# Fitting a nanobody to a helical site of grease and charge

How does a binder cover exposed hydrophobic side chains while accommodating the acids right beside them? That is the problem posed by this mostly helical site on a cytosolic protein from Sulfoacidibacillus, where tryptophan, methionine and leucines lie among aspartates, glutamates and asparagines.

Target sequence: MQHLFHYDERLQLEVPTLQQAWTAYTEDERRSILEYWEPMRGKIPGVIGKYEAHISQLHEQLNNEEDWDTTLQIMDNINDYASRINDLNILYRMQPDSQLTDEFEVE

Starting nanobody: EVQLVESGGGLVQPGGSLRLSCAASGGTLYGYGVGWFRQAPGKEREFVAAIHQKFGVTAYADSVKGRFTISADNSKNTAYLQMNSLKPEDTAVYYCAKRRPDGSDDWGQGTLVTVSS

Every structure here is predicted, and the effect of each swap is computed rather than measured.

In the starting model, the binder's Phe37, Phe47 and Ala50 gather around target Trp68, which also forms a hydrogen bond with Asp105 of the binder's CDR3 loop. The CDR2 loop lies along the helix carrying target Met75, and binder Arg99 pairs with target Asp69. Each candidate is built on the running best and compared with it.

## 1. What does p.Phe55Met do in CDR2?

It ranks worse than the starting design, which stays the running best. The binder's phenylalanine rests against target Asn79 and Ala82, whereas the methionine candidate cannot be placed reliably. A flat ring may suit this surface better than a flexible chain.

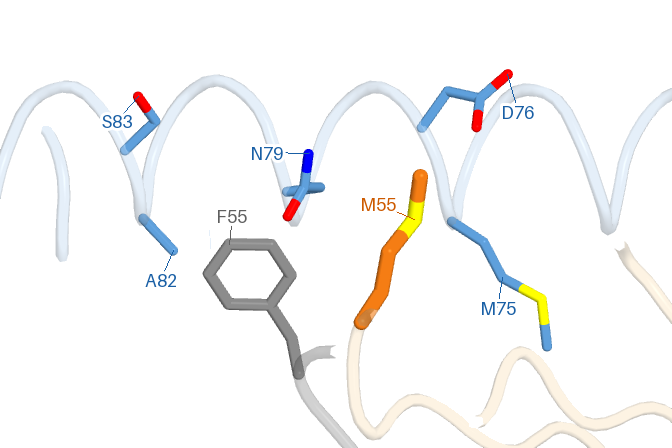
The p.Phe55Met swap near target Asn79 and Ala82, with the old side chain in gray, the new one in orange and target residues in blue. Dashes in these pictures mark polar contacts in a single prediction; a bond that most other predictions lack is treated as absent in the text.

## 2. How does p.His52Asn fare in the same loop?

This candidate outperforms the start in silico, and Asn52 is carried forward. The binder's histidine leans on target Met75, while asparagine only grazes Met75, Asp76 and Asn79. A smaller polar group may fit more easily where hydrophobic and polar surfaces meet, though the contacts alone do not explain the gain.

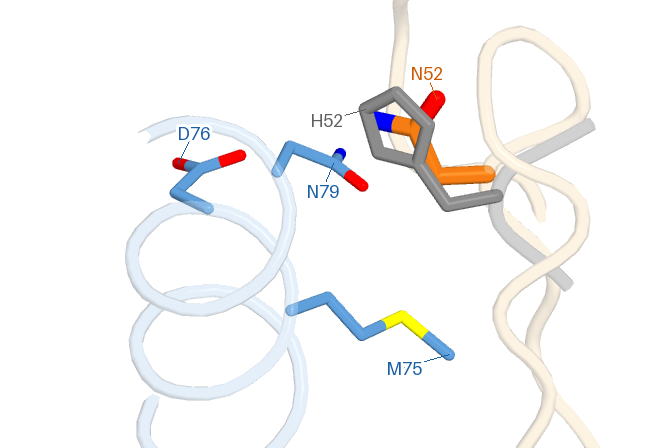
The p.His52Asn swap beside target Met75, Asp76 and Asn79.

## 3. What happens when p.Gly33Leu adds a side chain to CDR1?

The design ranks far worse than the running best. Binder Gly33 makes only glancing contact with target Trp68 and Leu72, and with leucine there is no dependable model of the complex. Hydrophobic neighbors would ordinarily suit leucine, so space may be the problem.

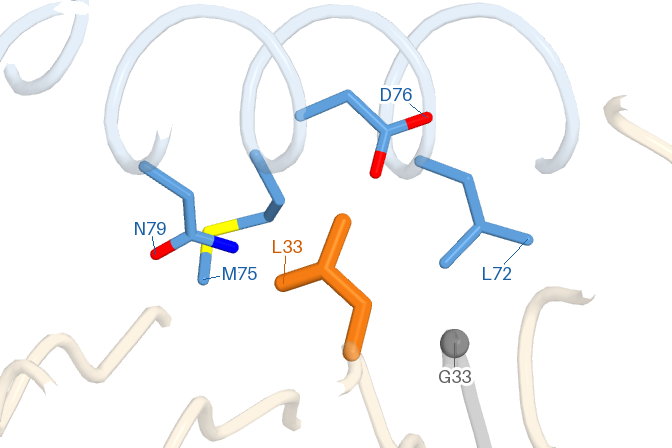
The p.Gly33Leu swap with target Leu72, Met75, Asp76 and Asn79.

## 4. What about a single methyl group, with p.Gly33Ala?

It too underperforms by a wide margin in silico. Glycine's light touch on target Trp68 and Leu72 again gives way to an uncertain pose. Either the space is very tight, or the loop may need a backbone shape that only glycine adopts easily.

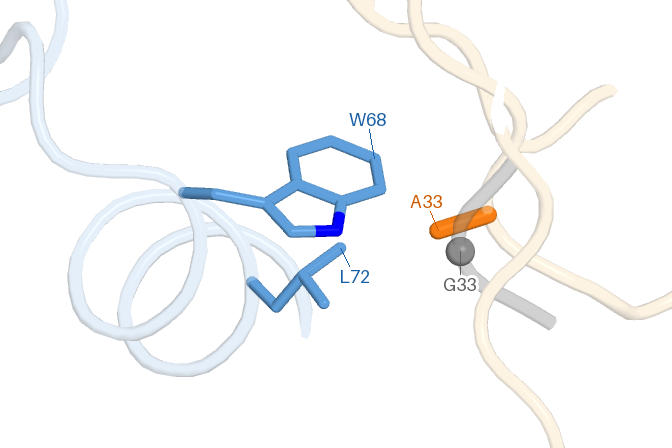
The p.Gly33Ala swap next to target Trp68 and Leu72.

## 5. How does p.Phe55Met behave with Asn52 in place?

It ranks worse, so Phe55 stays. In the running best the ring lies against target Asn79, and methionine reaches both Asn79 and Met75. Elsewhere, binder Arg99 gains contact with target Trp68, but binder Val57 leaves target Ile78 and binder Asp62 loses its backbone hydrogen bond to target Glu66. Those losses may outweigh the gains.

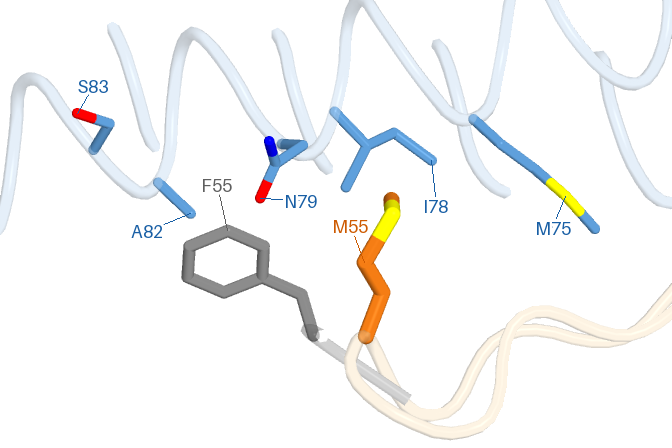
The p.Phe55Met swap among target Met75, Ile78, Asn79 and Ala82.

## 6. What follows when p.Asp105Gln removes a charge from CDR3?

The ranking is far worse. Binder Asp105 hydrogen-bonds to target Trp68, and the glutamine candidate finds no convincing placement. Glutamine can also accept a hydrogen bond, so aspartate's shorter reach or its charge probably matters.

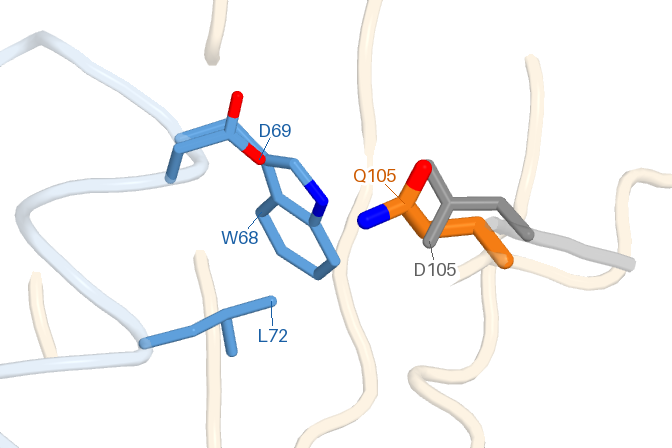
The p.Asp105Gln swap near target Trp68, Asp69 and Leu72.

## 7. Does p.Pro101Ser make a difference?

The two designs rank about level, and the running best keeps proline. Neither residue makes a consistent target contact from this CDR3 position, which may be why a rigid ring and a small polar side chain serve similarly.

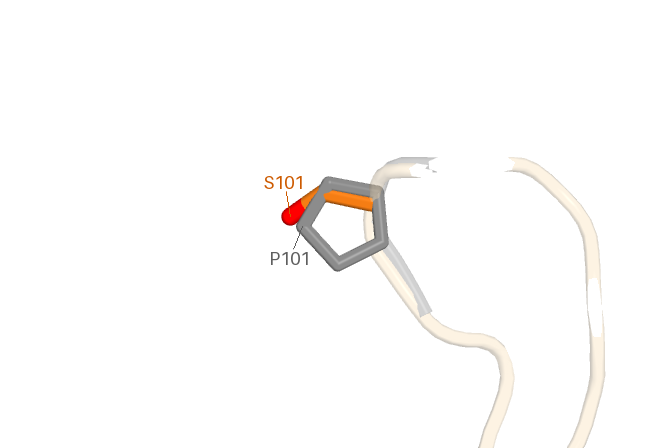
The p.Pro101Ser swap, with no target residue near enough to draw.

## 8. How does a positive charge from p.Phe55Lys do?

It underperforms heavily in silico. The binder's ring sits against target Asn79, while lysine leaves the binding mode unresolved. Target Asp76 is nearby, but any attraction to it apparently fails to make up for the aromatic surface.

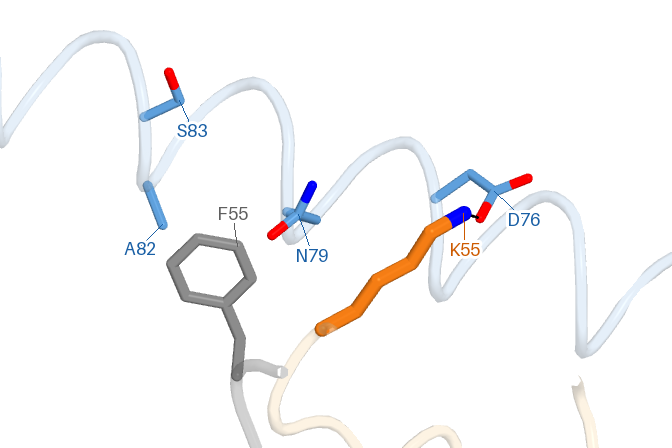
The p.Phe55Lys swap with target Asp76, Asn79, Ala82 and Ser83.

## 9. What comes of an aromatic ring in CDR3, with p.Asp105Phe?

This candidate ranks far worse and yields no trustworthy pose. Phenylalanine could in principle stack with target Trp68, but its side chain cannot replace aspartate's hydrogen bond. Together with the glutamine result, this suggests a need for a short, charged acceptor.

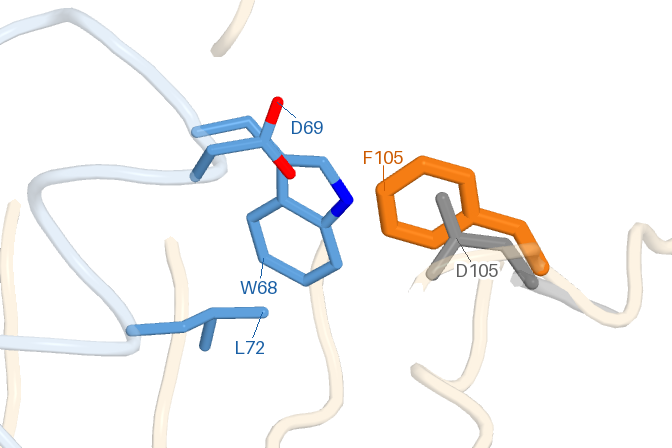
The p.Asp105Phe variant laid onto the earlier design's pose, near target Trp68, Asp69 and Leu72.

## 10. Where does p.Ala59Phe leave the design?

It ranks worse than the running best. Binder Ala59, in CDR2, nestles against target Leu62. Phenylalanine instead meets target Trp68, Thr71 and Leu72, with the nanobody docked differently. The ring probably cannot fit the original arrangement, so its new contacts may come at the expense of the overall fit.

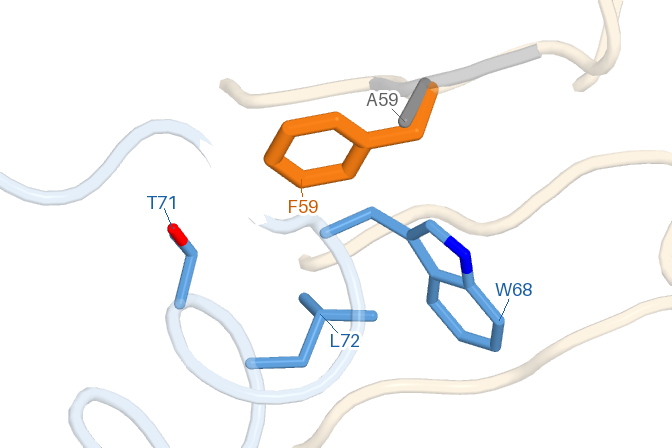
The p.Ala59Phe swap with the old binder laid onto the new pose, beside target Trp68, Thr71 and Leu72.

## 11. How does CDR1 take p.Gly33Trp?

The design underperforms severely in silico. Where glycine skims target Trp68 and Leu72, tryptophan gives no credible complex. Small, medium and large replacements all rank far worse, which points to a need for glycine itself.

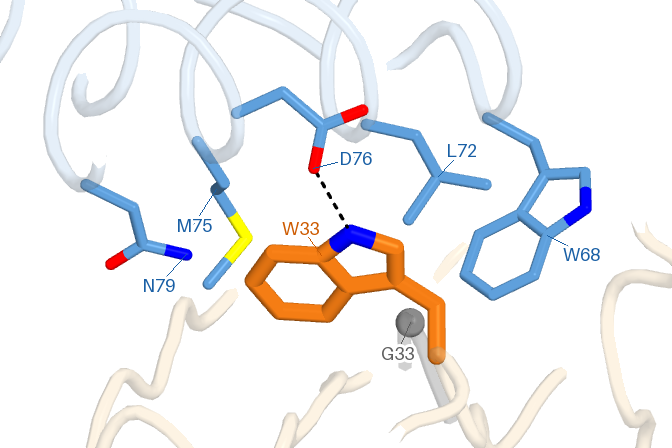
The p.Gly33Trp swap among target Trp68, Leu72, Met75 and Asp76.

## 12. What is the effect of p.Ile51Lys?

It ranks far worse. Binder Ile51, in CDR2, only brushes target Met75, and the lysine candidate's placement is uncertain. So slight a contact does not explain the drop. This position usually faces into a nanobody's core, where a charge could disturb the loop's support.

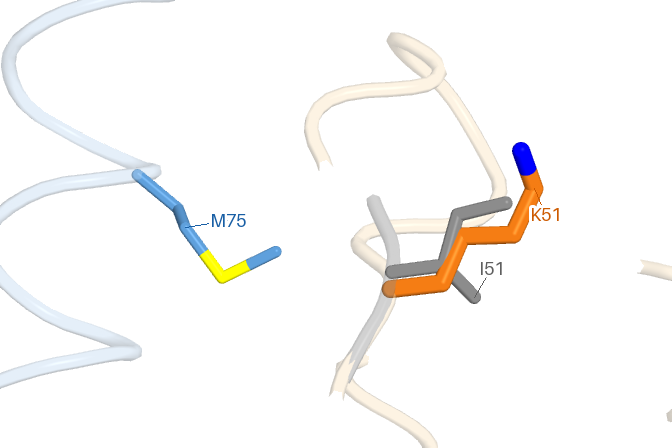
The p.Ile51Lys swap near target Met75.

## 13. What about a small polar residue, with p.Phe55Thr?

Threonine underperforms phenylalanine in silico. The ring's contact with target Asn79 gives way to a poorly defined complex. With methionine and lysine also ranking lower, a broad aromatic face seems to suit this stretch of helix.

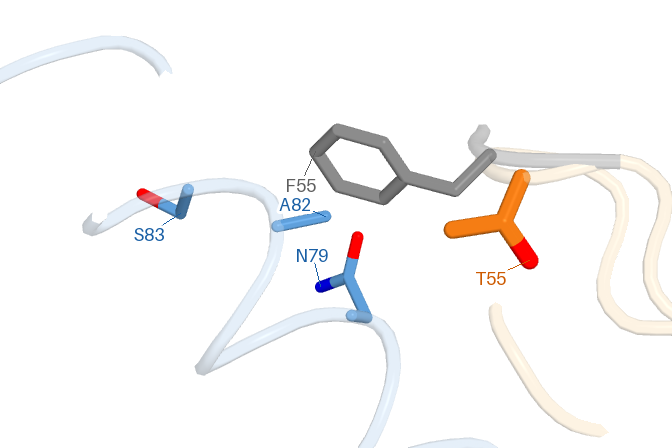
The p.Phe55Thr swap beside target Asn79, Ala82 and Ser83.

## 14. How does p.Ala50Gln fare at the base of CDR2?

It ranks far worse than the running best. Binder Ala50 tucks its methyl against target Trp68 and Met75, and no reliable pose emerges with glutamine. A longer, polar side chain probably crowds this hydrophobic spot.

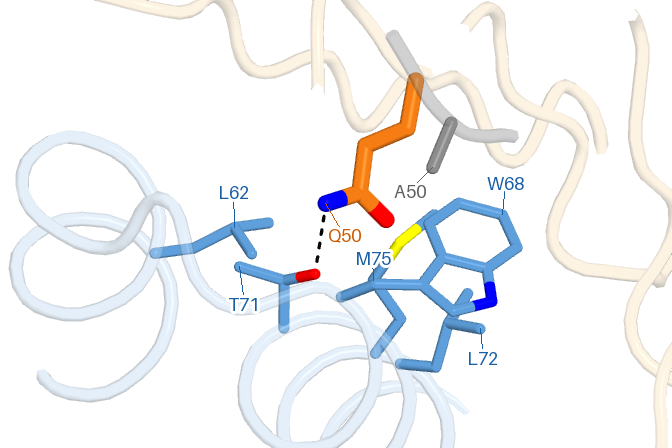
The p.Ala50Gln swap among target Leu62, Trp68, Leu72 and Met75.

## 15. What does one extra carbon do in p.Val57Leu?

It outperforms the running best by a large margin in silico, so Leu57 is carried forward with Asn52. Like valine, this CDR2 leucine contacts target Met75 and Ile78. Elsewhere, binder Phe55 now reaches target Met75, and binder Arg99 settles against target Trp68. Leucine's extra reach may fill the hydrophobic patch more fully and seat the other contacts better.

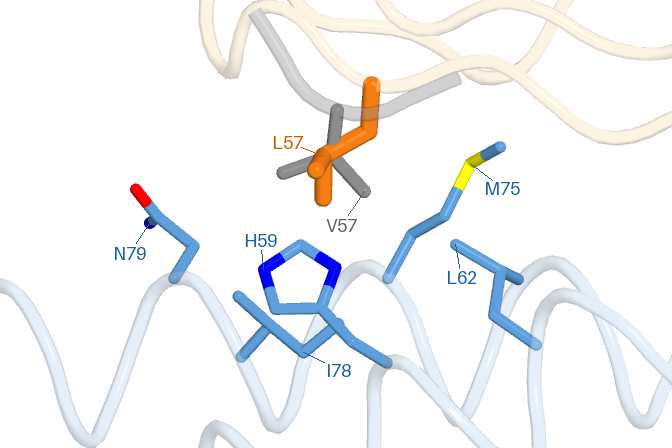
The p.Val57Leu swap with target Leu62, Met75, Ile78 and Asn79.

## 16. What happens with p.Gly35Arg in CDR1?

The candidate ranks far worse than the new running best. Binder Gly35 lies just within reach of target Trp68, and the arginine version cannot be docked with confidence. Although target Asp69 offers an opposite charge nearby, arginine probably takes up room that the tryptophan needs.

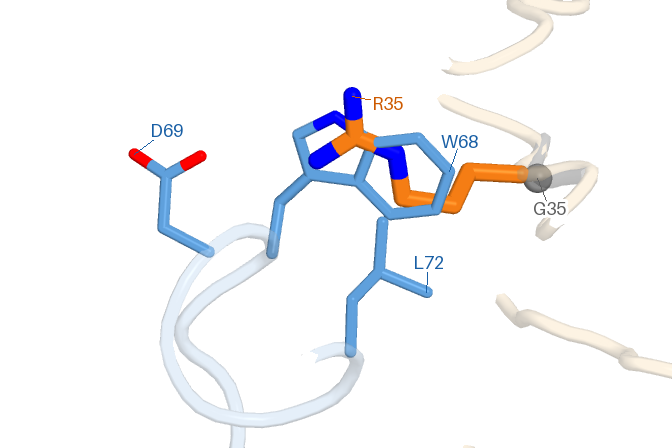
The p.Gly35Arg variant laid onto the earlier design's pose, with target Trp68, Asp69 and Leu72.

## 17. How does trading charge for grease with p.Arg99Ile turn out?

It underperforms sharply in silico, and Arg99 stays. This CDR3 arginine lies against target Trp68 and Leu72 while forming a salt bridge with Asp69. The isoleucine candidate has no well-defined pose. The lost charge is a likely cause, though the shorter, branched shape could also contribute.

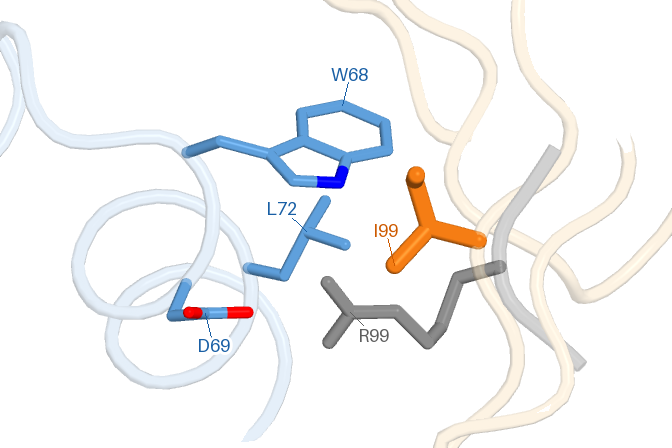
The p.Arg99Ile variant laid onto the earlier design's pose, beside target Trp68, Asp69 and Leu72.

## What does this target want from a binder?

The best design overall is p.His52Asn/p.Val57Leu. It ranks far better than the start, and its interface is predicted with moderate confidence.

Final sequence: EVQLVESGGGLVQPGGSLRLSCAASGGTLYGYGVGWFRQAPGKEREFVAAINQKFGLTAYADSVKGRFTISADNSKNTAYLQMNSLKPEDTAVYYCAKRRPDGSDDWGQGTLVTVSS

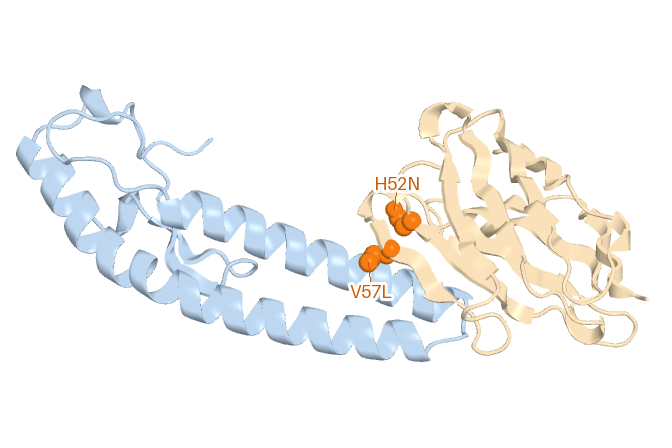
The whole final complex, with the target in pale blue, the binder in pale orange and the changed side chains, Asn52 and Leu57, as orange spheres.

The predictions favor a close-fitting cradle for target Trp68. On the binder, that means a small Ala50, a hydrogen bond from Asp105, and a long, positive Arg99 that also pairs with target Asp69. Framework residues Phe37 and Phe47 complete the cradle, while binder Asp62 and Lys65 hydrogen-bond to target Glu66 and Asn63 respectively, though no swap tests these framework positions.

Along CDR2, the predictions favor hydrophobic Leu57 against target Met75 and Ile78, aromatic Phe55 over target Met75, Asp76 and Asn79, a compact Asn52, and a small Ala59 beside target Leu62.

They disfavor side chains at binder position 33, arginine at 35, lysine at 51, extra bulk at 50 or 59, and neutral replacements for Arg99 or Asp105. The predicted gains come from modest adjustments of size and shape around target Met75, with the residues surrounding Trp68 left intact.